The target was a virion structural protein from Candidatus Scalindua sp.

Target sequence: MADKVQYAMSITPIEELTSSEDSSVHDILSPVTGKSLGGNNELDLTGLIDGSLGYNNGTVAYLSVTSGGVPLNADATDRRLIIIKNTGFLYSDATTLGAVTTENFTVTVGAKVIAELGPGDVVVLPNAAGGAVDLECNEFTLTSDSSAIACEFLAVTL

Starting minibinder sequence: SAFLRFLEEELPERAEEIKQRVEAVFRNPESSPRETFKAAKSEAYAGLFEAMNAGEIPPEAIVAQREAIEEYLEELQEKYLNQ

This is the structural model for those sequences.
């Protein structure tokens, strides 16, 4: 049996139906259906993911995202998947979350800001095997506005 | 090289070690120039992360070196291609 990473996204637009007309019920939440925006996949790994890449043999290693900017990792090899999450908590130490925060941090690749993550937000960046696109941890910079935000990330081997 | 000047100025006790680790990759290259370049880049960053983890430089100093590292590695790669 080999180590694996499973990931899934579920995205459900919800429309609140309201009517100005006298004959309708108007506080009904109606999920938009018939299209699937979510997805899932399972990735086979060779061995355990190195702890320097956000996971250390069954424990999370939080990254402290500060206002000076923090590189995601030293690794310059191509990755199959990079996942970056704003935990919504301040950083306390590598295994401990601090207080709740409402602060965002930005995700920059090279010179381009590609996302701004609020508490609980996740960016998921797949890089299919055999692709020509470089997905490398060392090219990512995470920058908060003022506080040290606890970030959880995972970088999966190609 | 701006990267080597940074190492000599900010990390004088690590500068030669990091330089030798990076050059060693080009002296014993991977199966392709692309993989060799990436392996050399990983060595450069690993040296900087070791220094950061030891409290010798802040994380933003590493971010500031991205272009300098690329230029240094490009120069080394060209040097070893002309052998």
């Amino acid at each position: 049996m080999a180590d694996k990473v499973q990931y899934a996204m579920s995205i459900t637009p919800i429309e609140e139906l309201t009517s100005s007309e006298d004959s309708s019920v108007h506080d009904i939440l109606s999920p938009v259906t018939g299209k699937s925006l979510g997805g899932n996949n399972e990735l086979d790994l060779t061995g355990l993911i190195d702890g320097s890449l956000g996971y250390n043999n069954g424990t999370v290693a939080y990254l402290s995202v500060t206002s000076g900017g923090v590189p995601l990792n030293a690794d310059a090899t191509d990755r199959r998947l990079i996942i970056i999450k704003n935990t919504g908590f301040l950083y306390s130490d590598a295994t401990t979350l601090g207080a709740v925060t409402t602060e965002n941090f930005t995700v920059t690749v090279g010179a381009k800001v590609i996302a701004e993550l609020g508490p609980g937000d996740v960016v998921v960046l797949p890089n299919a095997a055999g692709g020509a696109v470089d997905l490398e941890c060392n090219e990512f910079t995470l920058t908060s506005d003022s506080s040290a935000i606890a970030c959880e990330f995972l970088a999966v081997t190609l | 090289s701006a990267f080597l000047r940074f190492l000599e100025e900010e990390l004088p006790e690590r500068a030669e070690e990091i330089k030798q680790r990076v050059e060693a990759v080009f002296r014993n290259p991977e199966s392709s120039p692309r993989e060799t370049f990436k392996a050399a880049k990983s060595e450069a960053y690993a040296g900087l992360f070791e220094a950061m983890n030891a409290g010798e430089i802040p994380p933003e100093a590493i971010v500031a070196q991205r272009e300098a590292i690329e230029e240094y590695l490009e120069e080394l790669q060209e040097k070893y291609l002309n052998q």

All structures and changes in binding described here were predicted by computation, and none was measured.

The first mutant, K41L in helix 3 of the binder, was assessed for binding to the target, and the prediction was a loss relative to the starting sequence. The mutation exchanged a flexible, positively charged side chain for a shorter hydrophobic one. Neither sequence could be placed reliably on the target, so no contacts were available to explain the difference. The starting design remained the parent sequence, the best design so far and the basis for the next mutant.

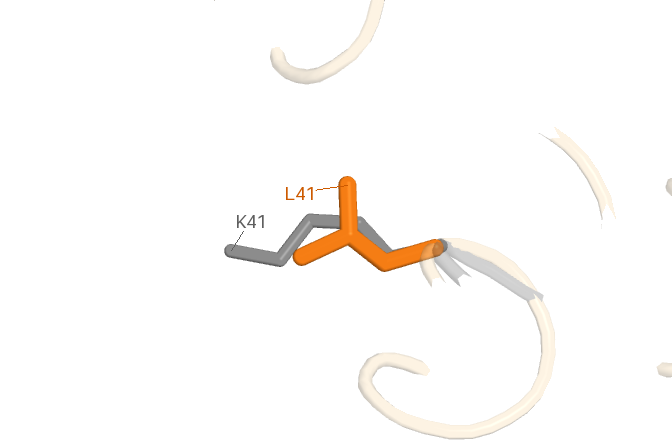
K41L is shown with the old binder laid onto the new pose, the old side chain in gray and the new one in orange; target residues, blue in the close-ups, are here too distant to be drawn. Each close-up shows one of several predicted models, with close polar atoms joined by dashes; the text follows the consensus of the predictions, so the two can differ.

Following S42T+E70K, the target was predicted to be bound better than by the parent sequence. The binder now adopted a well-defined position, in which T42 of helix 3 formed a hydrogen bond to the backbone of target A76, a loop residue. Threonine retains the hydroxyl of serine and adds a methyl group, which may have helped to orient that bond. K70, in binder helix 4, reversed a charge but made no consistent contact. Because the mutations arrived together, neither could be credited alone, and both were carried forward.

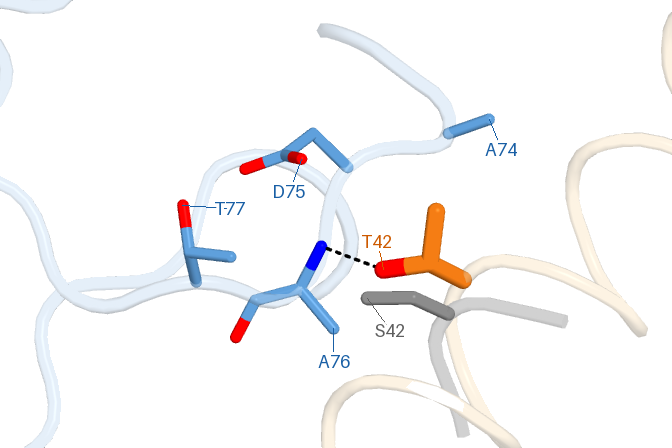
The binder's S42T mutation is shown beside target A74, D75, A76 and T77.

With R66A swapped in, the design ended up a far weaker binder in the prediction. In the parent sequence, R66 of helix 4 formed hydrogen bonds to target T141 and the backbone of target N138, and lay against target E139, with which it also made a salt bridge. Alanine has neither the reach nor the polar groups for these interactions, which probably explained why the mutant had no dependable binding position. R66 was retained.

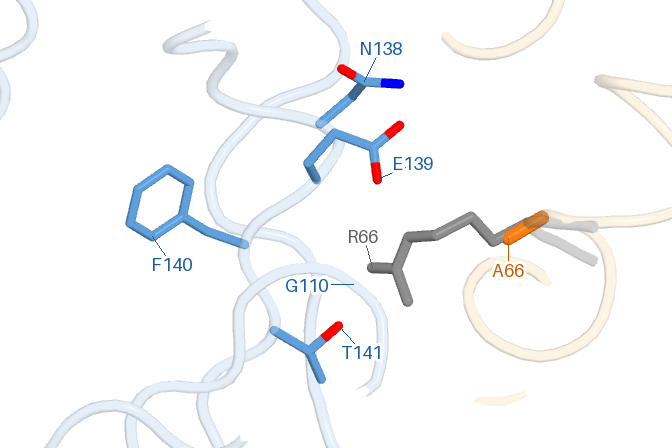
The binder's R66A mutation is shown with target G110, N138, E139, F140 and T141.

When Y45F was examined, the computed result was a gain in binding over the parent sequence. Both tyrosine and phenylalanine at this helix 3 position rested against target A74 and N138, so the hydroxyl appeared unnecessary for packing. Elsewhere, binder K38 gained a hydrogen bond to the backbone of target A76, while binder R66 gained one to the backbone of target F140 and lost its salt bridge to target E139. The smaller side chain may have let the helices settle differently against the target backbone. Y45F joined the parent sequence.

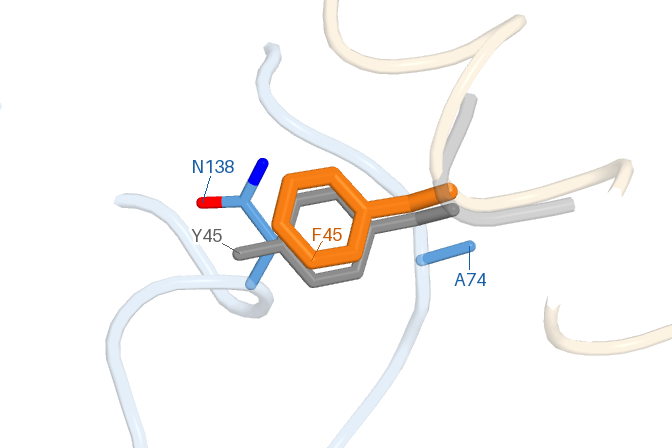
The binder's Y45F mutation is shown next to target A74 and N138.

After R34L+F45A, both in helix 3, the target was expected to be bound about as well as by the parent sequence. Binder R34 had formed salt bridges with target D78 and D134 and a hydrogen bond to the backbone of target G131, whereas leucine found no lasting partner. Binder A45 still touched target A74 but no longer reached target N138, and binder K38 lost its hydrogen bond to target A76. The contacts did not explain why these losses were tolerated, and the separate effects of the mutations were unknown. Neither was kept.

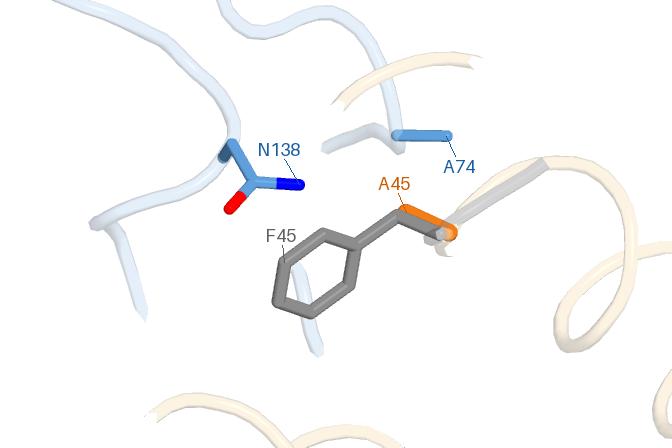
The binder's F45A mutation is shown next to target A74 and N138.

Introducing A46L produced a much weaker predicted binder. A46, in helix 3 of the parent sequence, only grazed target A74, and with leucine in its place no reliable complex emerged. Light contact does not necessarily mean spare room: the likely interpretation was that the small alanine allowed a close approach to the target loop, which leucine obstructed. Alanine stayed.

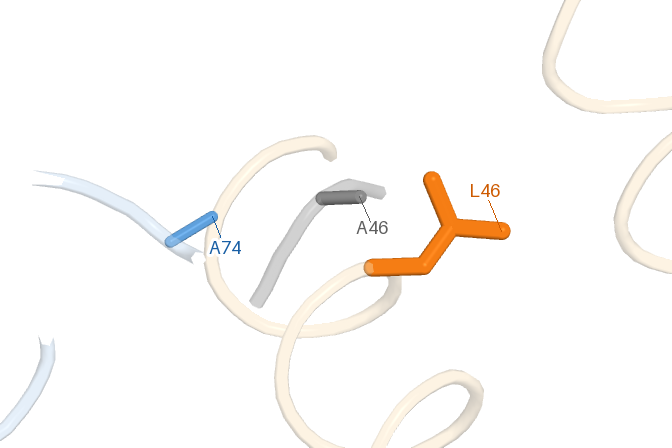
A46L is shown near target A74, with the mutant laid onto the pose of the parent sequence.

Binding was next modelled for R66N, and the result was a large loss relative to the parent sequence. Binder R66 had lain along target E139 while hydrogen bonding to target T141 and the backbones of target N138 and F140. The mutant could not be positioned with confidence. Asparagine can also donate hydrogen bonds, but it is uncharged and was presumably too short to span these partners from helix 4. The mutation was discarded.

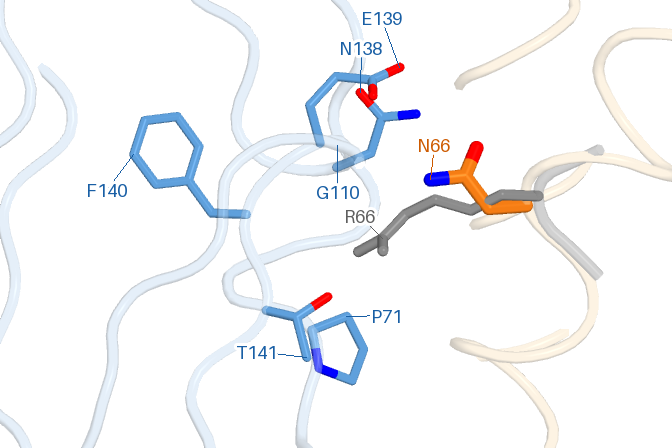
The binder's R66N mutation is shown with target P71, G110, N138, E139, F140 and T141.

Following T42V+E60Q, the target was predicted to be held far less well than by the parent sequence. Binder T42 had touched target D75 and hydrogen bonded to the backbone of target A76, while E60 in binder helix 4 sat against target G68. The mutant had no well-defined placement. Valine resembles threonine in shape but lacks its hydroxyl, making a lost hydrogen bond a plausible cause, although removing the charge at binder position 60 could also have contributed. Both mutations were dropped.

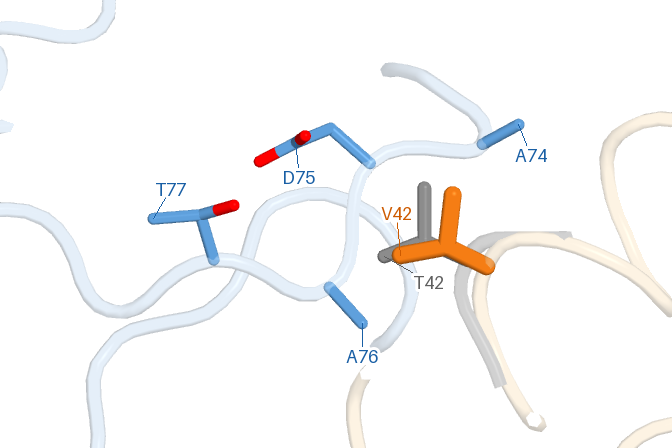
The binder's T42V mutation is shown beside target A74, D75, A76 and T77.

With F49Y in place, the design became a far weaker binder by computation. Tyrosine at this helix 3 position met target P71, N73 and A74, just as phenylalanine had, and the only contact lost was the hydrogen bond from binder R34 to the backbone of target G131. These changes did not account for so large an effect. One possibility was that the added hydroxyl was crowded, or shielded from water without a partner. The parent sequence kept F49.

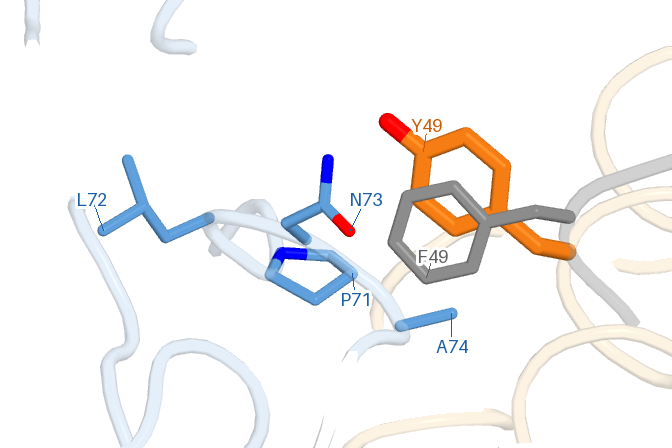
The binder's F49Y mutation is shown against target P71, L72, N73 and A74.

The double mutant F49V+R66N was evaluated, and predicted binding fell far below that of the parent sequence. It lacked both the aromatic ring that had covered target P71, N73 and A74 and the arginine that had engaged target N138 through T141, and no trustworthy arrangement of the two proteins was found. Since R66N alone had already caused a large loss, this mutant revealed little about valine at binder position 49. Neither mutation was adopted.

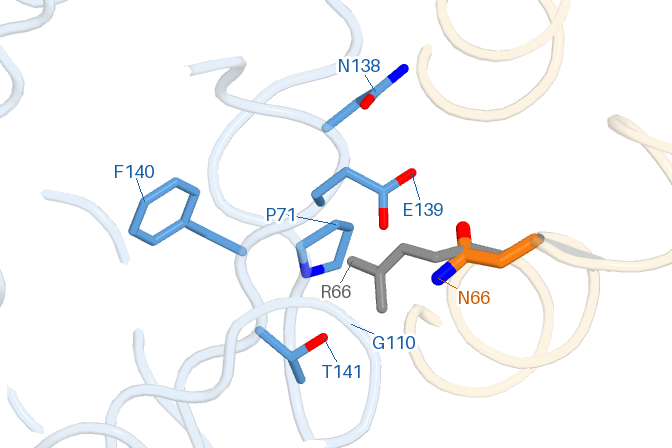
R66N is shown with target P71, G110, N138, E139, F140 and T141, with the double mutant laid onto the pose of the parent sequence.

After K41I, the target was expected to be bound much more weakly than by the parent sequence. Binder K41 had rested against target A76 and N138 and formed salt bridges with target E136 and E139; isoleucine preserved only the contact with target A76. Binder R34 and R66 also lost their hydrogen bonds to the backbones of target G131 and F140, respectively. A new salt bridge between binder K70 and target E139 evidently did not compensate, suggesting that this acidic patch favored a long, positive side chain at binder position 41. Lysine was retained.

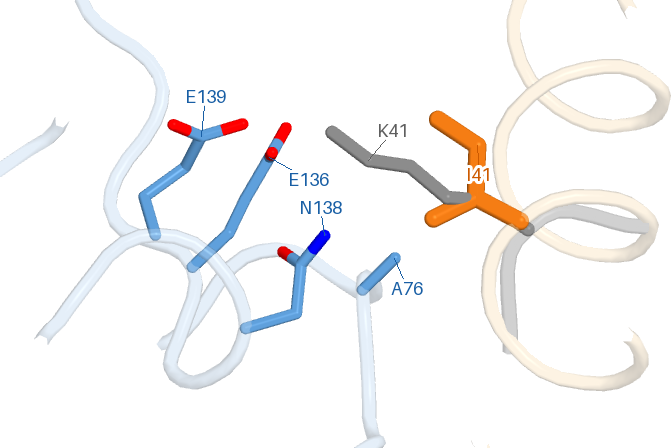
The binder's K41I mutation is shown with target A76, E136, N138 and E139.

Swapping in P59F left the binder with far weaker predicted binding. P59, in binder helix 4, had made a hydrophobic contact with target V70, and the mutant no longer took up a clear position. Proline is compact and restricts the backbone, so phenylalanine may have crowded the target loop, altered the local shape of the helix, or both. The parent sequence was unchanged.

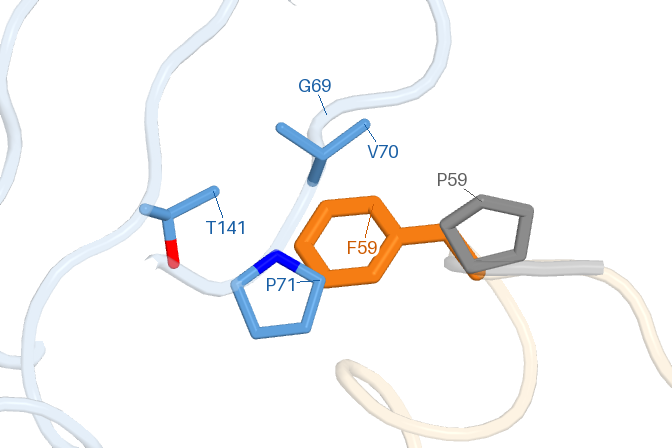
P59F is shown with target G69, V70, P71 and T141, with the mutant laid onto the pose of the parent sequence.

For F49W, the calculation of binding returned a loss relative to the parent sequence. Tryptophan maintained the contacts of phenylalanine with target P71, N73 and A74, but binder K38, further along helix 3, lost both its packing and its hydrogen bond with target A76. The larger ring may have shifted the helix. Taken with F49Y, this suggested that the site suited the size and shape of phenylalanine more than aromatic rings in general, and F49 stayed.

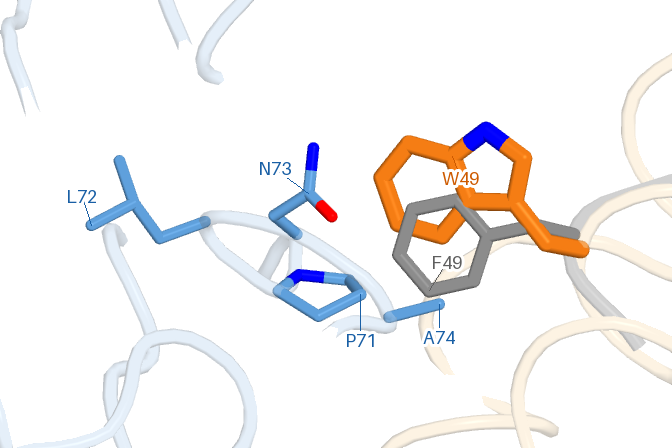
The binder's F49W mutation is shown against target P71, L72, N73 and A74.

Following R66H, the target was predicted to be bound far more poorly than by the parent sequence. The hydrogen bonds from binder R66 to target N138, F140 and T141 gave way to an uncertain interface. Histidine offers nitrogen atoms for hydrogen bonding, but its short, mostly neutral side chain probably could not reproduce the spread of donors at the tip of arginine. The mutation was not carried forward.

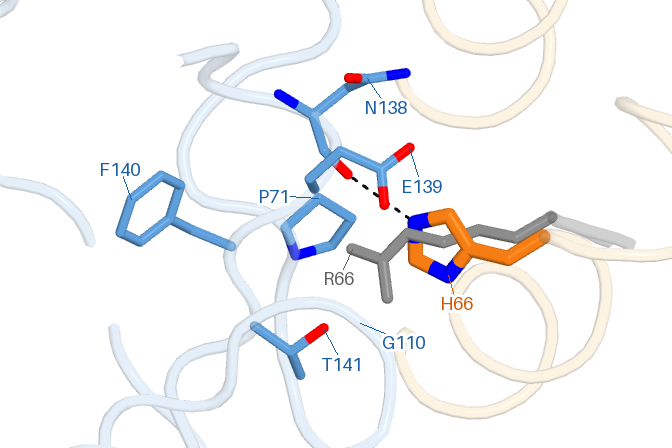
The binder's R66H mutation is shown with target P71, G110, N138, E139, F140 and T141.

With R66F substituted, the design ended up a much weaker binder in the model. Phenylalanine might in principle have replaced the packing of arginine against target E139, but its ring could supply none of the hydrogen bonds, and no convincing complex formed. Bulk alone therefore seemed insufficient at this position, and the parent sequence again kept arginine.

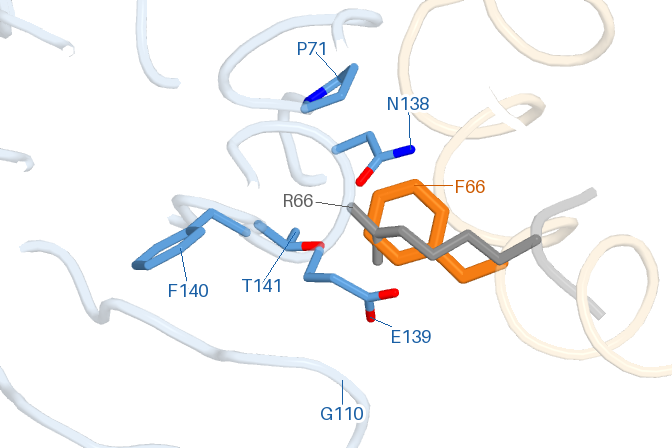
The binder's R66F mutation is shown with target P71, G110, N138, E139, F140 and T141.

Binding was then computed for K41F, with a large loss relative to the parent sequence as the result. An uncharged ring could not replace the salt bridges from binder K41 to target E136 and E139, and the placement of the mutant was unresolved. Leucine, isoleucine and phenylalanine had each fared worse than lysine, consistent with a need for positive charge at this point on helix 3. K41 remained.

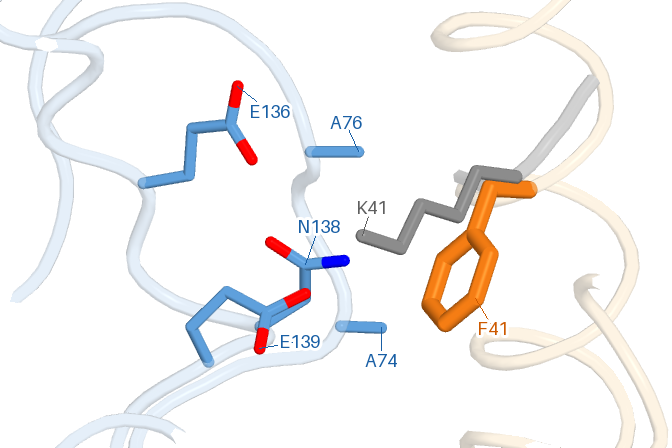
The binder's K41F mutation is shown with target A74, A76, E136, N138 and E139.

After F45H, the target was expected to be bound better than by the parent sequence. Histidine at this helix 3 position kept the contact with target A74 but gave up that with target N138. Binder K70 gained a salt bridge to target E139, while binder R34 lost its hydrogen bond to the backbone of target G131. A smaller, polar ring may have fitted more comfortably beside the target loop, although the contacts did not establish the cause. F45H was carried forward.

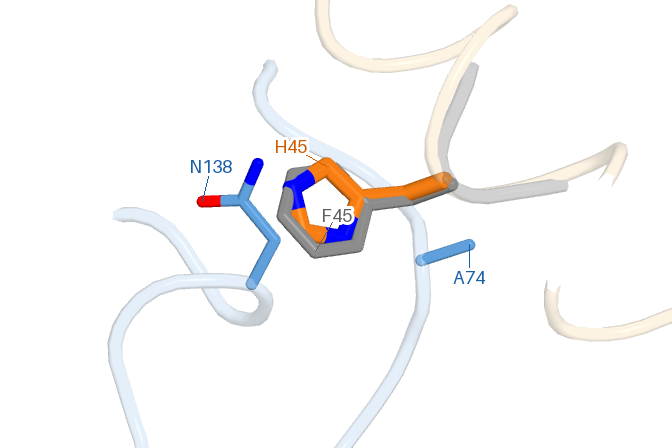
The binder's F45H mutation is shown next to target A74 and N138.

This last mutant was the best design overall. It differed from the starting sequence by S42T+Y45H+E70K, was predicted to bind far better, and had a confidently modelled interface.

Final binder sequence: SAFLRFLEEELPERAEEIKQRVEAVFRNPESSPRETFKAAKTEAHAGLFEAMNAGEIPPEAIVAQREAIKEYLEELQEKYLNQ

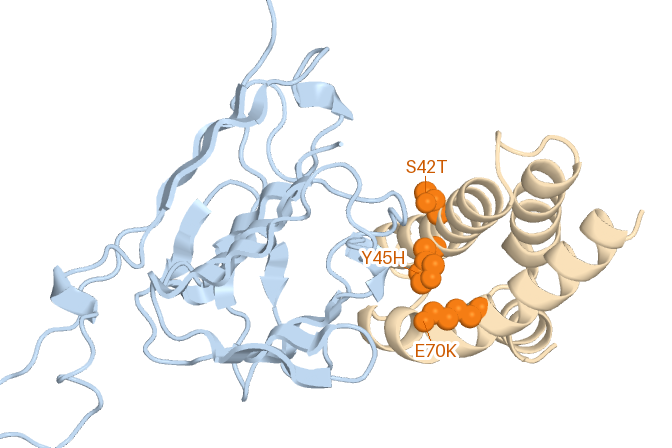
The whole final complex is shown with the target in pale blue, the binder in pale orange and the side chains that differ from the start as orange spheres.

Overall, the predictions favored a binder that presented positive charges and hydrogen bond donors from helices 3 and 4. The clearest preferences were for arginine at binder position 66, reaching target N138 through T141, and lysine at position 41, pairing with target E136 and E139. Binder K38 added salt bridges to target D78, D134 and E136, and both it and binder T42 bonded to the backbone of target A76. Binder K70 paired with target E139, although its benefit was never separated from that of T42. Binder R34 also met target D78 and D134, but was replaced without net cost in one double mutant.

For packing, the predictions favored phenylalanine at binder position 49, against target P71, N73 and A74, along with histidine at 45, alanine at 46 and proline at 59. Binder E60, I62 and V63 completed the surface against target G68, P71 and T141, but were not tested individually. The changes to avoid, on these predictions, were shorter or uncharged replacements for binder R66, hydrophobic residues at 41, added bulk at 46, 49 or 59, and the combination T42V+E60Q.